# Changes to a minibinder against chicken S100-A11

The target is S100-A11 from Gallus gallus, a member of the S100 family of calcium-binding proteins.

Target sequence: MSKVSPTETERCIESLLAVFQRYAGREGDNLKLSKKEFRTFMNTELASFTKNQKDPAVVDRMMKRLDINSDGQLDFQEFLNLIGGIAVACHDALLVQPPHP

The starting binder has 74 residues in three helices: SSKALKAIIRNAVFEAIILIAVVGGSREGRRLSRKVARIAREARRPGMDDEKELKRFIEELKDIQSRLINLLAQ

Predicted complex (target, then binder):
Amino acid sequence: MSKVSPTETERCIESLLAVFQRYAGREGDNLKLSKKEFRTFMNTELASFTKNQKDPAVVDRMMKRLDINSDGQLDFQEFLNLIGGIAVACHDALLVQPPHP
Amino acid sequence: SSKALKAIIRNAVFEAIILIAVVGGSREGRRLSRKVARIAREARRPGMDDEKELKRFIEELKDIQSRLINLLAQ
């Protein structure tokens, strides 16, 4: 009759995996984002940020900082470090919501 | 209008947040992050309609973004 639906947290995790997988592997290794794939991700998923950057090297420098093992690619952990950093900063500044009554 | 200025601030805060996600762990990055958070809260304060103050926040955010970009380049 009914099937077990994923919780909201599980859906969030599934969505992050899906976003990563959409961009990873277009150029070979489907477990990692190449520089080109990361740039495509930024230009597509965070376009409002990327469109306002005057210096095209900003995204490349971001990737270099996120690439902890310096292999020229971002694994899923490094991708999540970016997402988590955005989430924390949003929580602190932009998206903190008042308590629900 | 104060509504248009607040929209500009919200967009500028979000742009700073993306940079903070990458460089916010450093001492200077954390300092700049706190400034962004303060501005975001002050701009959303009920009754904040002072366009001169809102324009000052926009200029402060532009300076913060430049400093974050400089950190990123180091």

The site is mostly helical. It includes the target's nonpolar Met42, Phe49, Met62, Ile86 and Ala89, its charged Lys51, Arg61, Arg65 and Asp92, and loops carrying Asn52, Gln53, Leu94 and Leu95.

All structures and outcomes here are computed rather than measured, and real binding may differ. Each mutant is built on the baseline, the best design so far, and compared with it. Changes are always in the binder.

## K3P, N11D, E15Q, G24R

On binder helix 1, Glu15 rests against target Phe49 and hydrogen-bonds to Asn52. The binder's Lys3, Asn11 and loop residue Gly24 make no lasting contact.

In this mutant, predicted recognition of the target is better, and it becomes the baseline. Arg24 meets target Val88 and forms a salt bridge with Asp92. Gln15 keeps its neighbours without the hydrogen bond, Asp11 grazes target Asn52, and Pro3 stays clear. The loop's new reach may help, but no change is isolated.

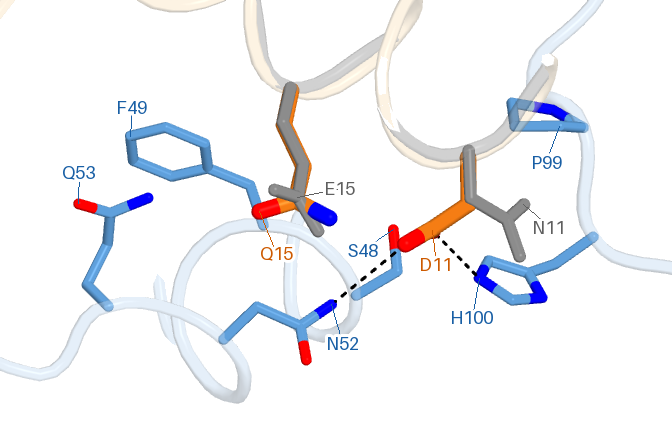
E15Q and N11D near target Phe49, Asn52 and Gln53, with old side chains gray, new ones orange and target residues blue. Throughout, dashed lines are the polar contacts of just the one model drawn; the description keeps to bonds found in a majority of the models.

## A37H

Ala37, on binder helix 2, lightly touches target Asp92 and Ala93.

Under A37H, the interface is expected to weaken, so alanine stays. His37 lies against both residues and hydrogen-bonds to the Asp92 backbone. These added contacts do not explain the loss, though the ring may be too bulky here.

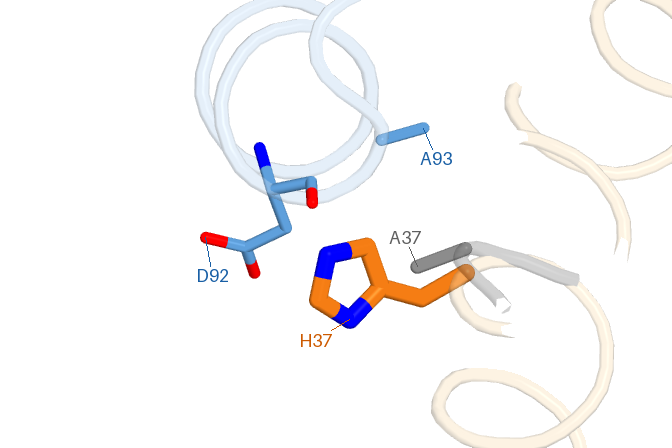
A37H beside target Asp92 and Ala93.

## F14L, I18L, I20V

Along binder helix 1, Phe14 brushes target Leu46 and Ser48, Ile18 sits against target Leu46, Phe49 and Ile86, and Ile20 grazes target Ala89.

With these changes applied, predicted binding is enhanced, and all three carry forward. Leu14 settles against target Ser48, Phe49 and Pro99, Leu18 exchanges target Leu46 for Met42 and Met62, and Val20 remains marginal. Binder Asp11 gains a salt bridge with target Lys51. Leucine's shape may fit this nonpolar surface better, although credit belongs to the set.

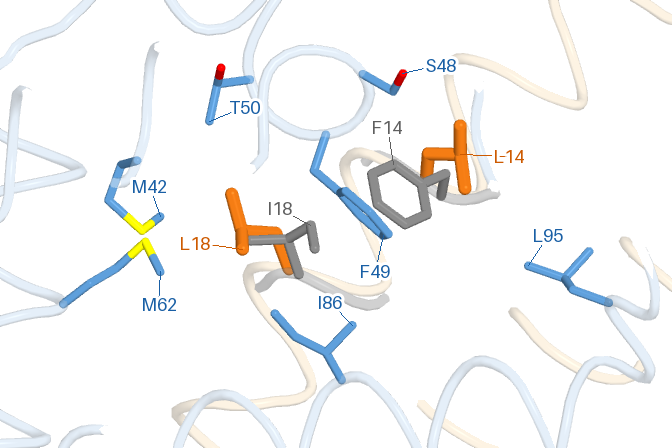
I18L and F14L among target Met42, Ser48, Phe49 and Met62.

## I17L, A37K, A40H

Ile17, on binder helix 1, contacts target Phe49, Ile86, Ala89 and Cys90. On helix 2, Ala37 meets target Asp92 and Ala93, and Ala40 just reaches the latter.

In this mutant, modelled recognition is poorer, and the baseline stands. Leu17 trades target Phe49 and Ile86 for Ala93 and Leu94. Lys37 keeps alanine's partners, while His40 hydrogen-bonds to the target's Ala93 backbone. Binder Arg41 loses its hold on target Asp92 and Leu94, suggesting that the new side chains disturb the existing fit.

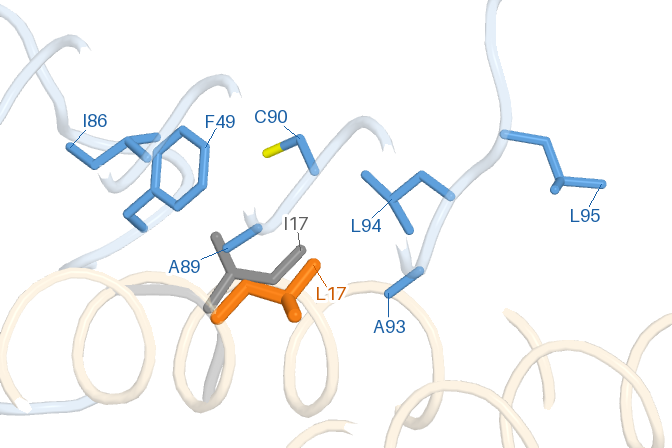
I17L with target Phe49, Ile86, Ala93 and Leu94.

## Q15E, R24G, L68M, I69E

Binder Gln15 touches target Asn52, and Arg24 skims target Gly85 and Val88. On helix 3, Leu68 has no stable partner, while Ile69 brushes target Gln53 and Arg61.

Under these changes, the computed interface is weaker, and none is kept. Glu15 hydrogen-bonds to target Gln53, Glu69 meets target Val58, and Gly24 and Met68 make no lasting contact. Losing the arginine or placing a charge against valine could be responsible.

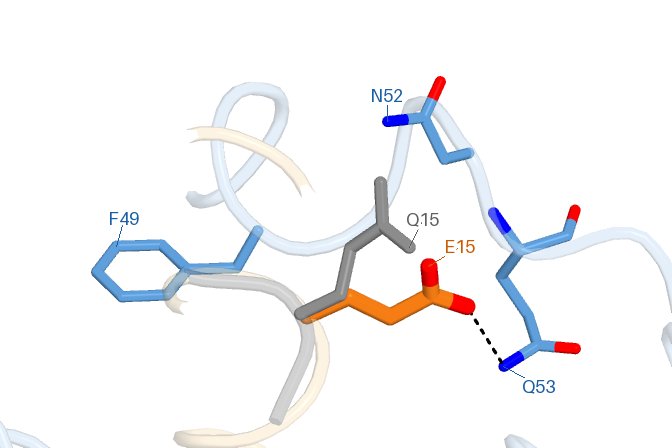
Q15E near target Phe49, Asn52 and Gln53.

## Q15L, I17L, L18F, R41L

Binder Gln15 contacts target Asn52, while Ile17 and Leu18 share target Phe49 and Ile86. Arg41, on helix 2, hydrogen-bonds to the target's Asp92 backbone and leans on Leu94.

With these applied, predicted binding is reduced, leaving the baseline unchanged. Leu15 shifts to target Gln53, Leu17 again loses target Phe49 and Ile86, and Leu41 disengages. Phe18 adds target Leu46 and Thr50, but the lost packing and hydrogen bonding may matter more.

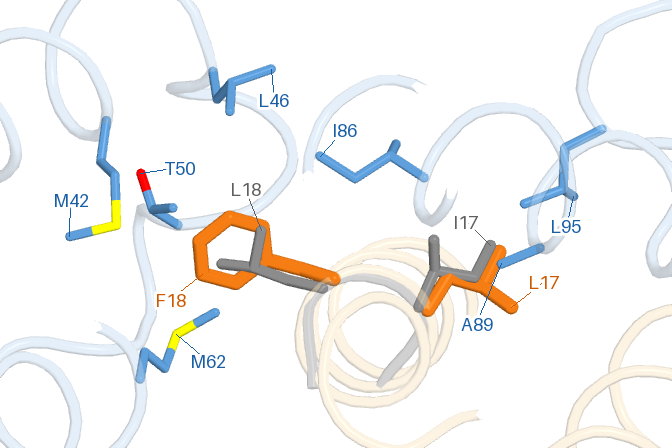
L18F and I17L among target Leu46, Thr50, Ile86 and Ala89.

## I17M, R41T, R44V

Binder Ile17 occupies the nonpolar patch around target Ile86. From helix 2, Arg41 and Arg44 hydrogen-bond to the target backbone between Asp92 and Leu94.

In this mutant, predicted recognition is far poorer, and the changes are dropped. Met17 loses target Ile86, Val44 has no partner, and Thr41 bonds instead to the backbone of target Ala93 and Val96. Short side chains probably cannot reproduce the arginines' hold, though methionine may share the blame.

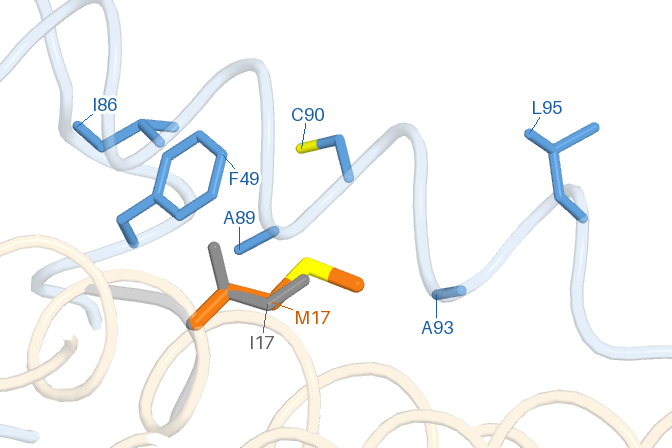
I17M with target Phe49, Ile86, Ala89 and Cys90.

## L18H

Binder Leu18 nestles among target Met42, Phe49, Met62 and Ile86.

Under L18H, the interface is expected to become weaker, so leucine remains. His18 hydrogen-bonds to the target's Phe49 backbone and touches Thr50, but loses Met42 and Ile86. A polar ring likely pays more for shedding water here than the bond returns.

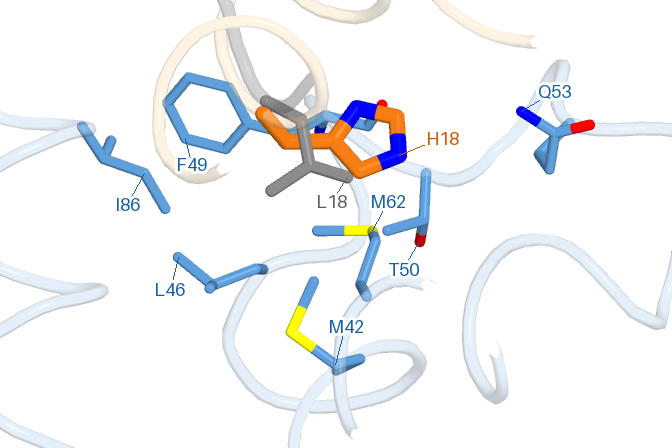
L18H among target Met42, Phe49, Thr50 and Ile86.

## V20L

Binder Val20 makes only glancing contact with target Ala89.

With V20L applied, modelled binding is reduced, and valine stays. Leu20 engages no further, while binder Ile17 loses target Ile86 and binder Gln15 loses target Asn52. Other contacts appear elsewhere, so the longer side chain may shift how the binder sits.

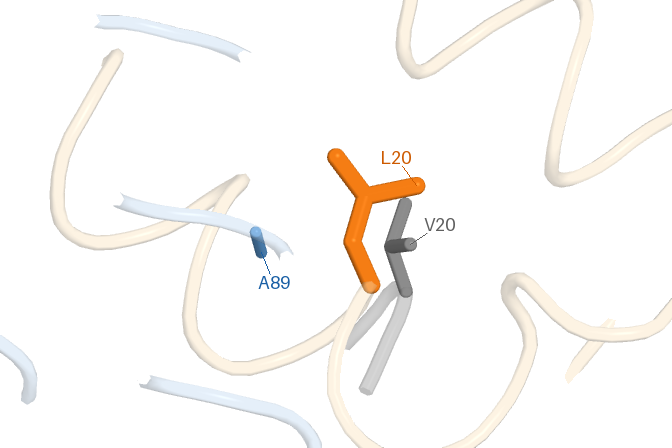
V20L beside target Ala89.

## Q15E, V20A, K55E

Binder Gln15 touches target Asn52, Val20 grazes target Ala89, and Lys55 on helix 3 is outside the interface.

In this mutant, predicted recognition is about the same, and the baseline is retained. Glu15 hydrogen-bonds to target Gln53, while Ala20 and Glu55 have no stable partners. Exchanging one polar neighbour for another and giving up a marginal contact seem to cost little.

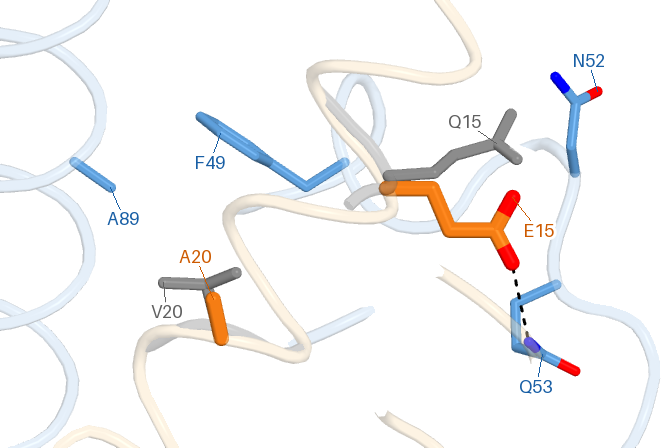
Q15E and V20A with target Asn52, Gln53 and Ala89.

## R24F

Arg24, in the binder loop, skims target Gly85 and Val88.

Under R24F, the computed interface weakens, so arginine is kept. Phe24 lies against target Gly85, Val88 and Ala89, but binder Gln15 loses target Asn52, and binder Arg44 loses its bond to target Ala93. Accommodating the rigid ring may compromise the fit elsewhere.

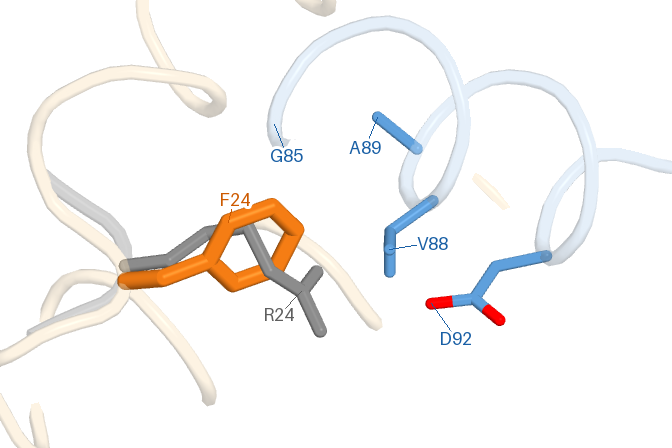
R24F near target Gly85, Val88, Ala89 and Asp92.

## A21S, R24L, L71Q, L72K

Ala21 on binder helix 1 contacts target Gly85 and Ile86, and Arg24 brushes target Gly85 and Val88. On helix 3, the Leu71 backbone hydrogen-bonds to target Arg65, and Leu72 meets target Arg61 and Met62.

With these applied, predicted binding is roughly maintained, and the baseline stands. Ser21 keeps alanine's partners, Leu24 rests on target Gly85 and Val88, Gln71 meets target Arg61, and Lys72 disengages. Gains and losses may cancel.

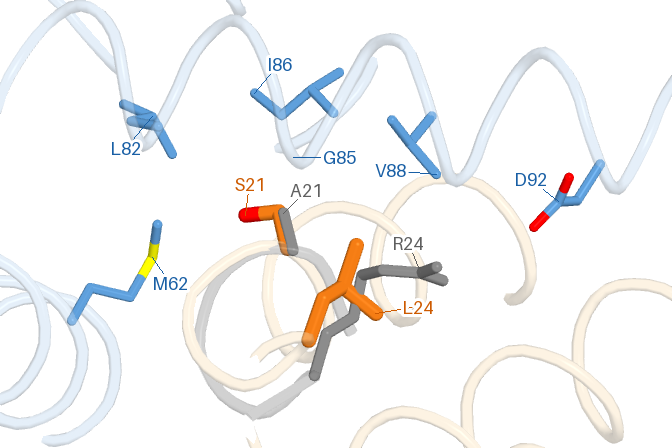
A21S and R24L with target Gly85, Ile86 and Val88.

## Q65N

Gln65, on binder helix 3, only just reaches target Gln53.

In the Q65N mutant, modelled recognition is slightly better, making it the baseline. The shorter Asn65 has no lasting target contact, so the contacts offer no clear explanation.

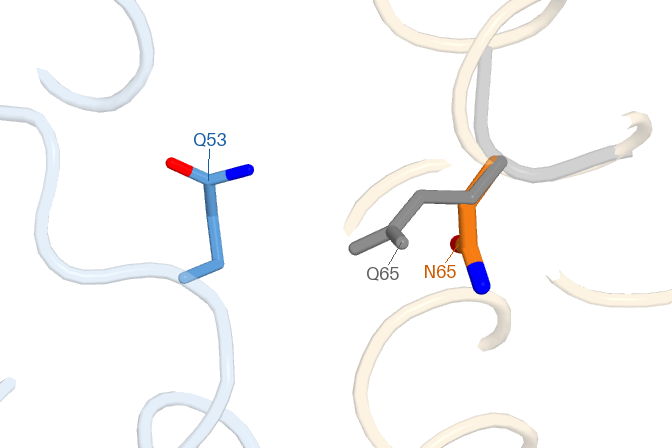
Q65N near target Gln53.

## L14N, I17A, R24G

Binder Leu14 covers target Ser48 and Phe49, Ile17 spans target Phe49, Ile86, Ala89, Cys90 and Leu95, and Arg24 meets target Val88.

Under these changes, the interface is predicted to weaken, and they are discarded. Asn14 and Ala17 retain only target Phe49, and Gly24 loses contact. Burying less nonpolar surface is the likely cost.

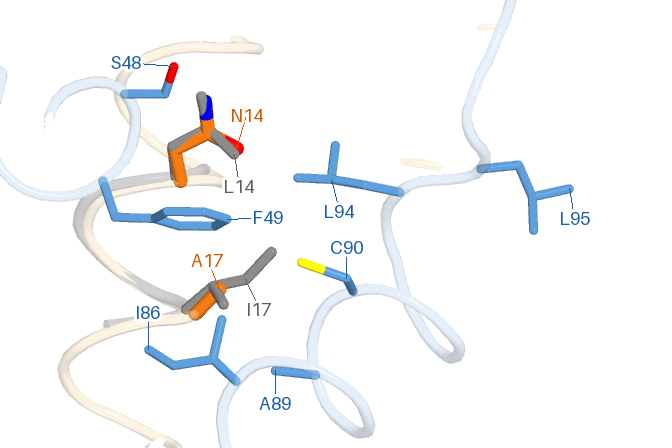
I17A and L14N among target Ser48, Phe49, Ile86 and Cys90.

## D11N, Q15E, R24G, A37V

Binder Asp11 forms a salt bridge with target Lys51. Gln15 touches target Asn52 and Gln53, Arg24 meets target Val88, and Ala37 meets target Asp92.

With these applied, computed binding is reduced, and the baseline holds. Asn11 trades the salt bridge for a hydrogen bond from its backbone to target Asn52. Glu15 bonds to target Gln53, Val37 adds target Ala93, and Gly24 disengages. The lost charge pair may matter, but its effect is not isolated.

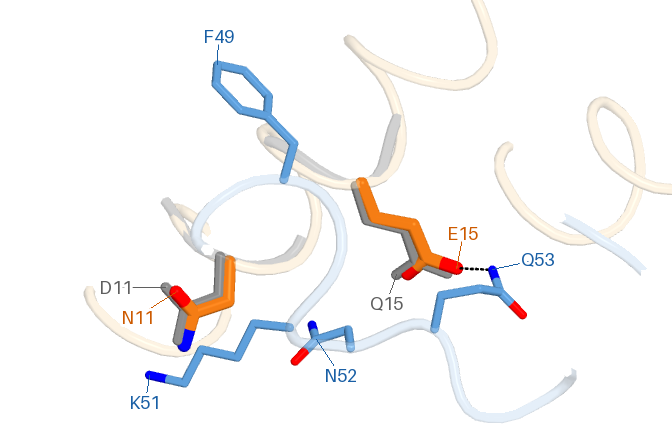
Q15E and D11N near target Lys51, Asn52 and Gln53.

## The final design and what the target wants

The best design carries K3P, N11D, F14L, E15Q, I18L, I20V, G24R and Q65N. It is predicted to be far better than the start, with a confidently modelled interface.

Final sequence: SSPALKAIIRDAVLQAILLVAVVRGSREGRRLSRKVARIAREARRPGMDDEKELKRFIEELKDINSRLINLLAQ

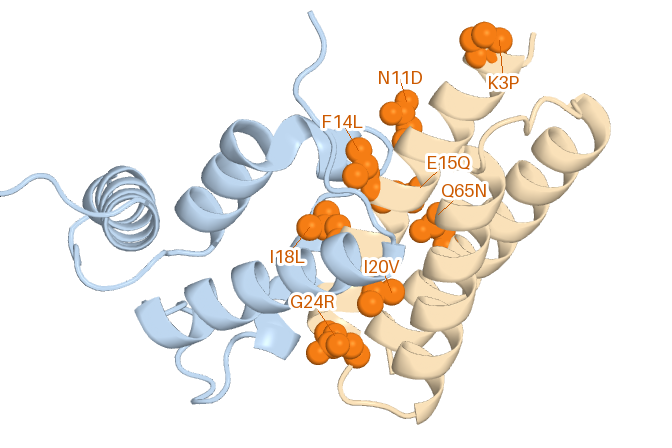
The final complex, with the target pale blue, the binder pale orange and side chains that differ from the start as orange spheres.

The predictions favor an aliphatic face on binder helix 1, with Leu14, Ile17, Leu18 and Val22 covering the surface around target Phe49, Met62 and Ile86, and a small residue at 21 against target Gly85. Every mutant replacing Ile17 fares worse, though always alongside other changes.

Around this core, they favor binder Asp11 opposite target Lys51, Arg24 beside target Val88, and long hydrogen-bond donors, Arg41 and Arg44, reaching the target backbone from Asp92 to Leu94. These preferences rest mostly on combined changes. Binder Leu71, Leu72 and Ala73 contact the target helix around Arg61, although the leucines appear replaceable in one combination.

The predictions disfavor histidine at binder position 18 or 37, leucine at 20 and phenylalanine at 24. Each brings new contacts yet fares worse, which suggests that preserving the overall fit matters more than adding a local interaction.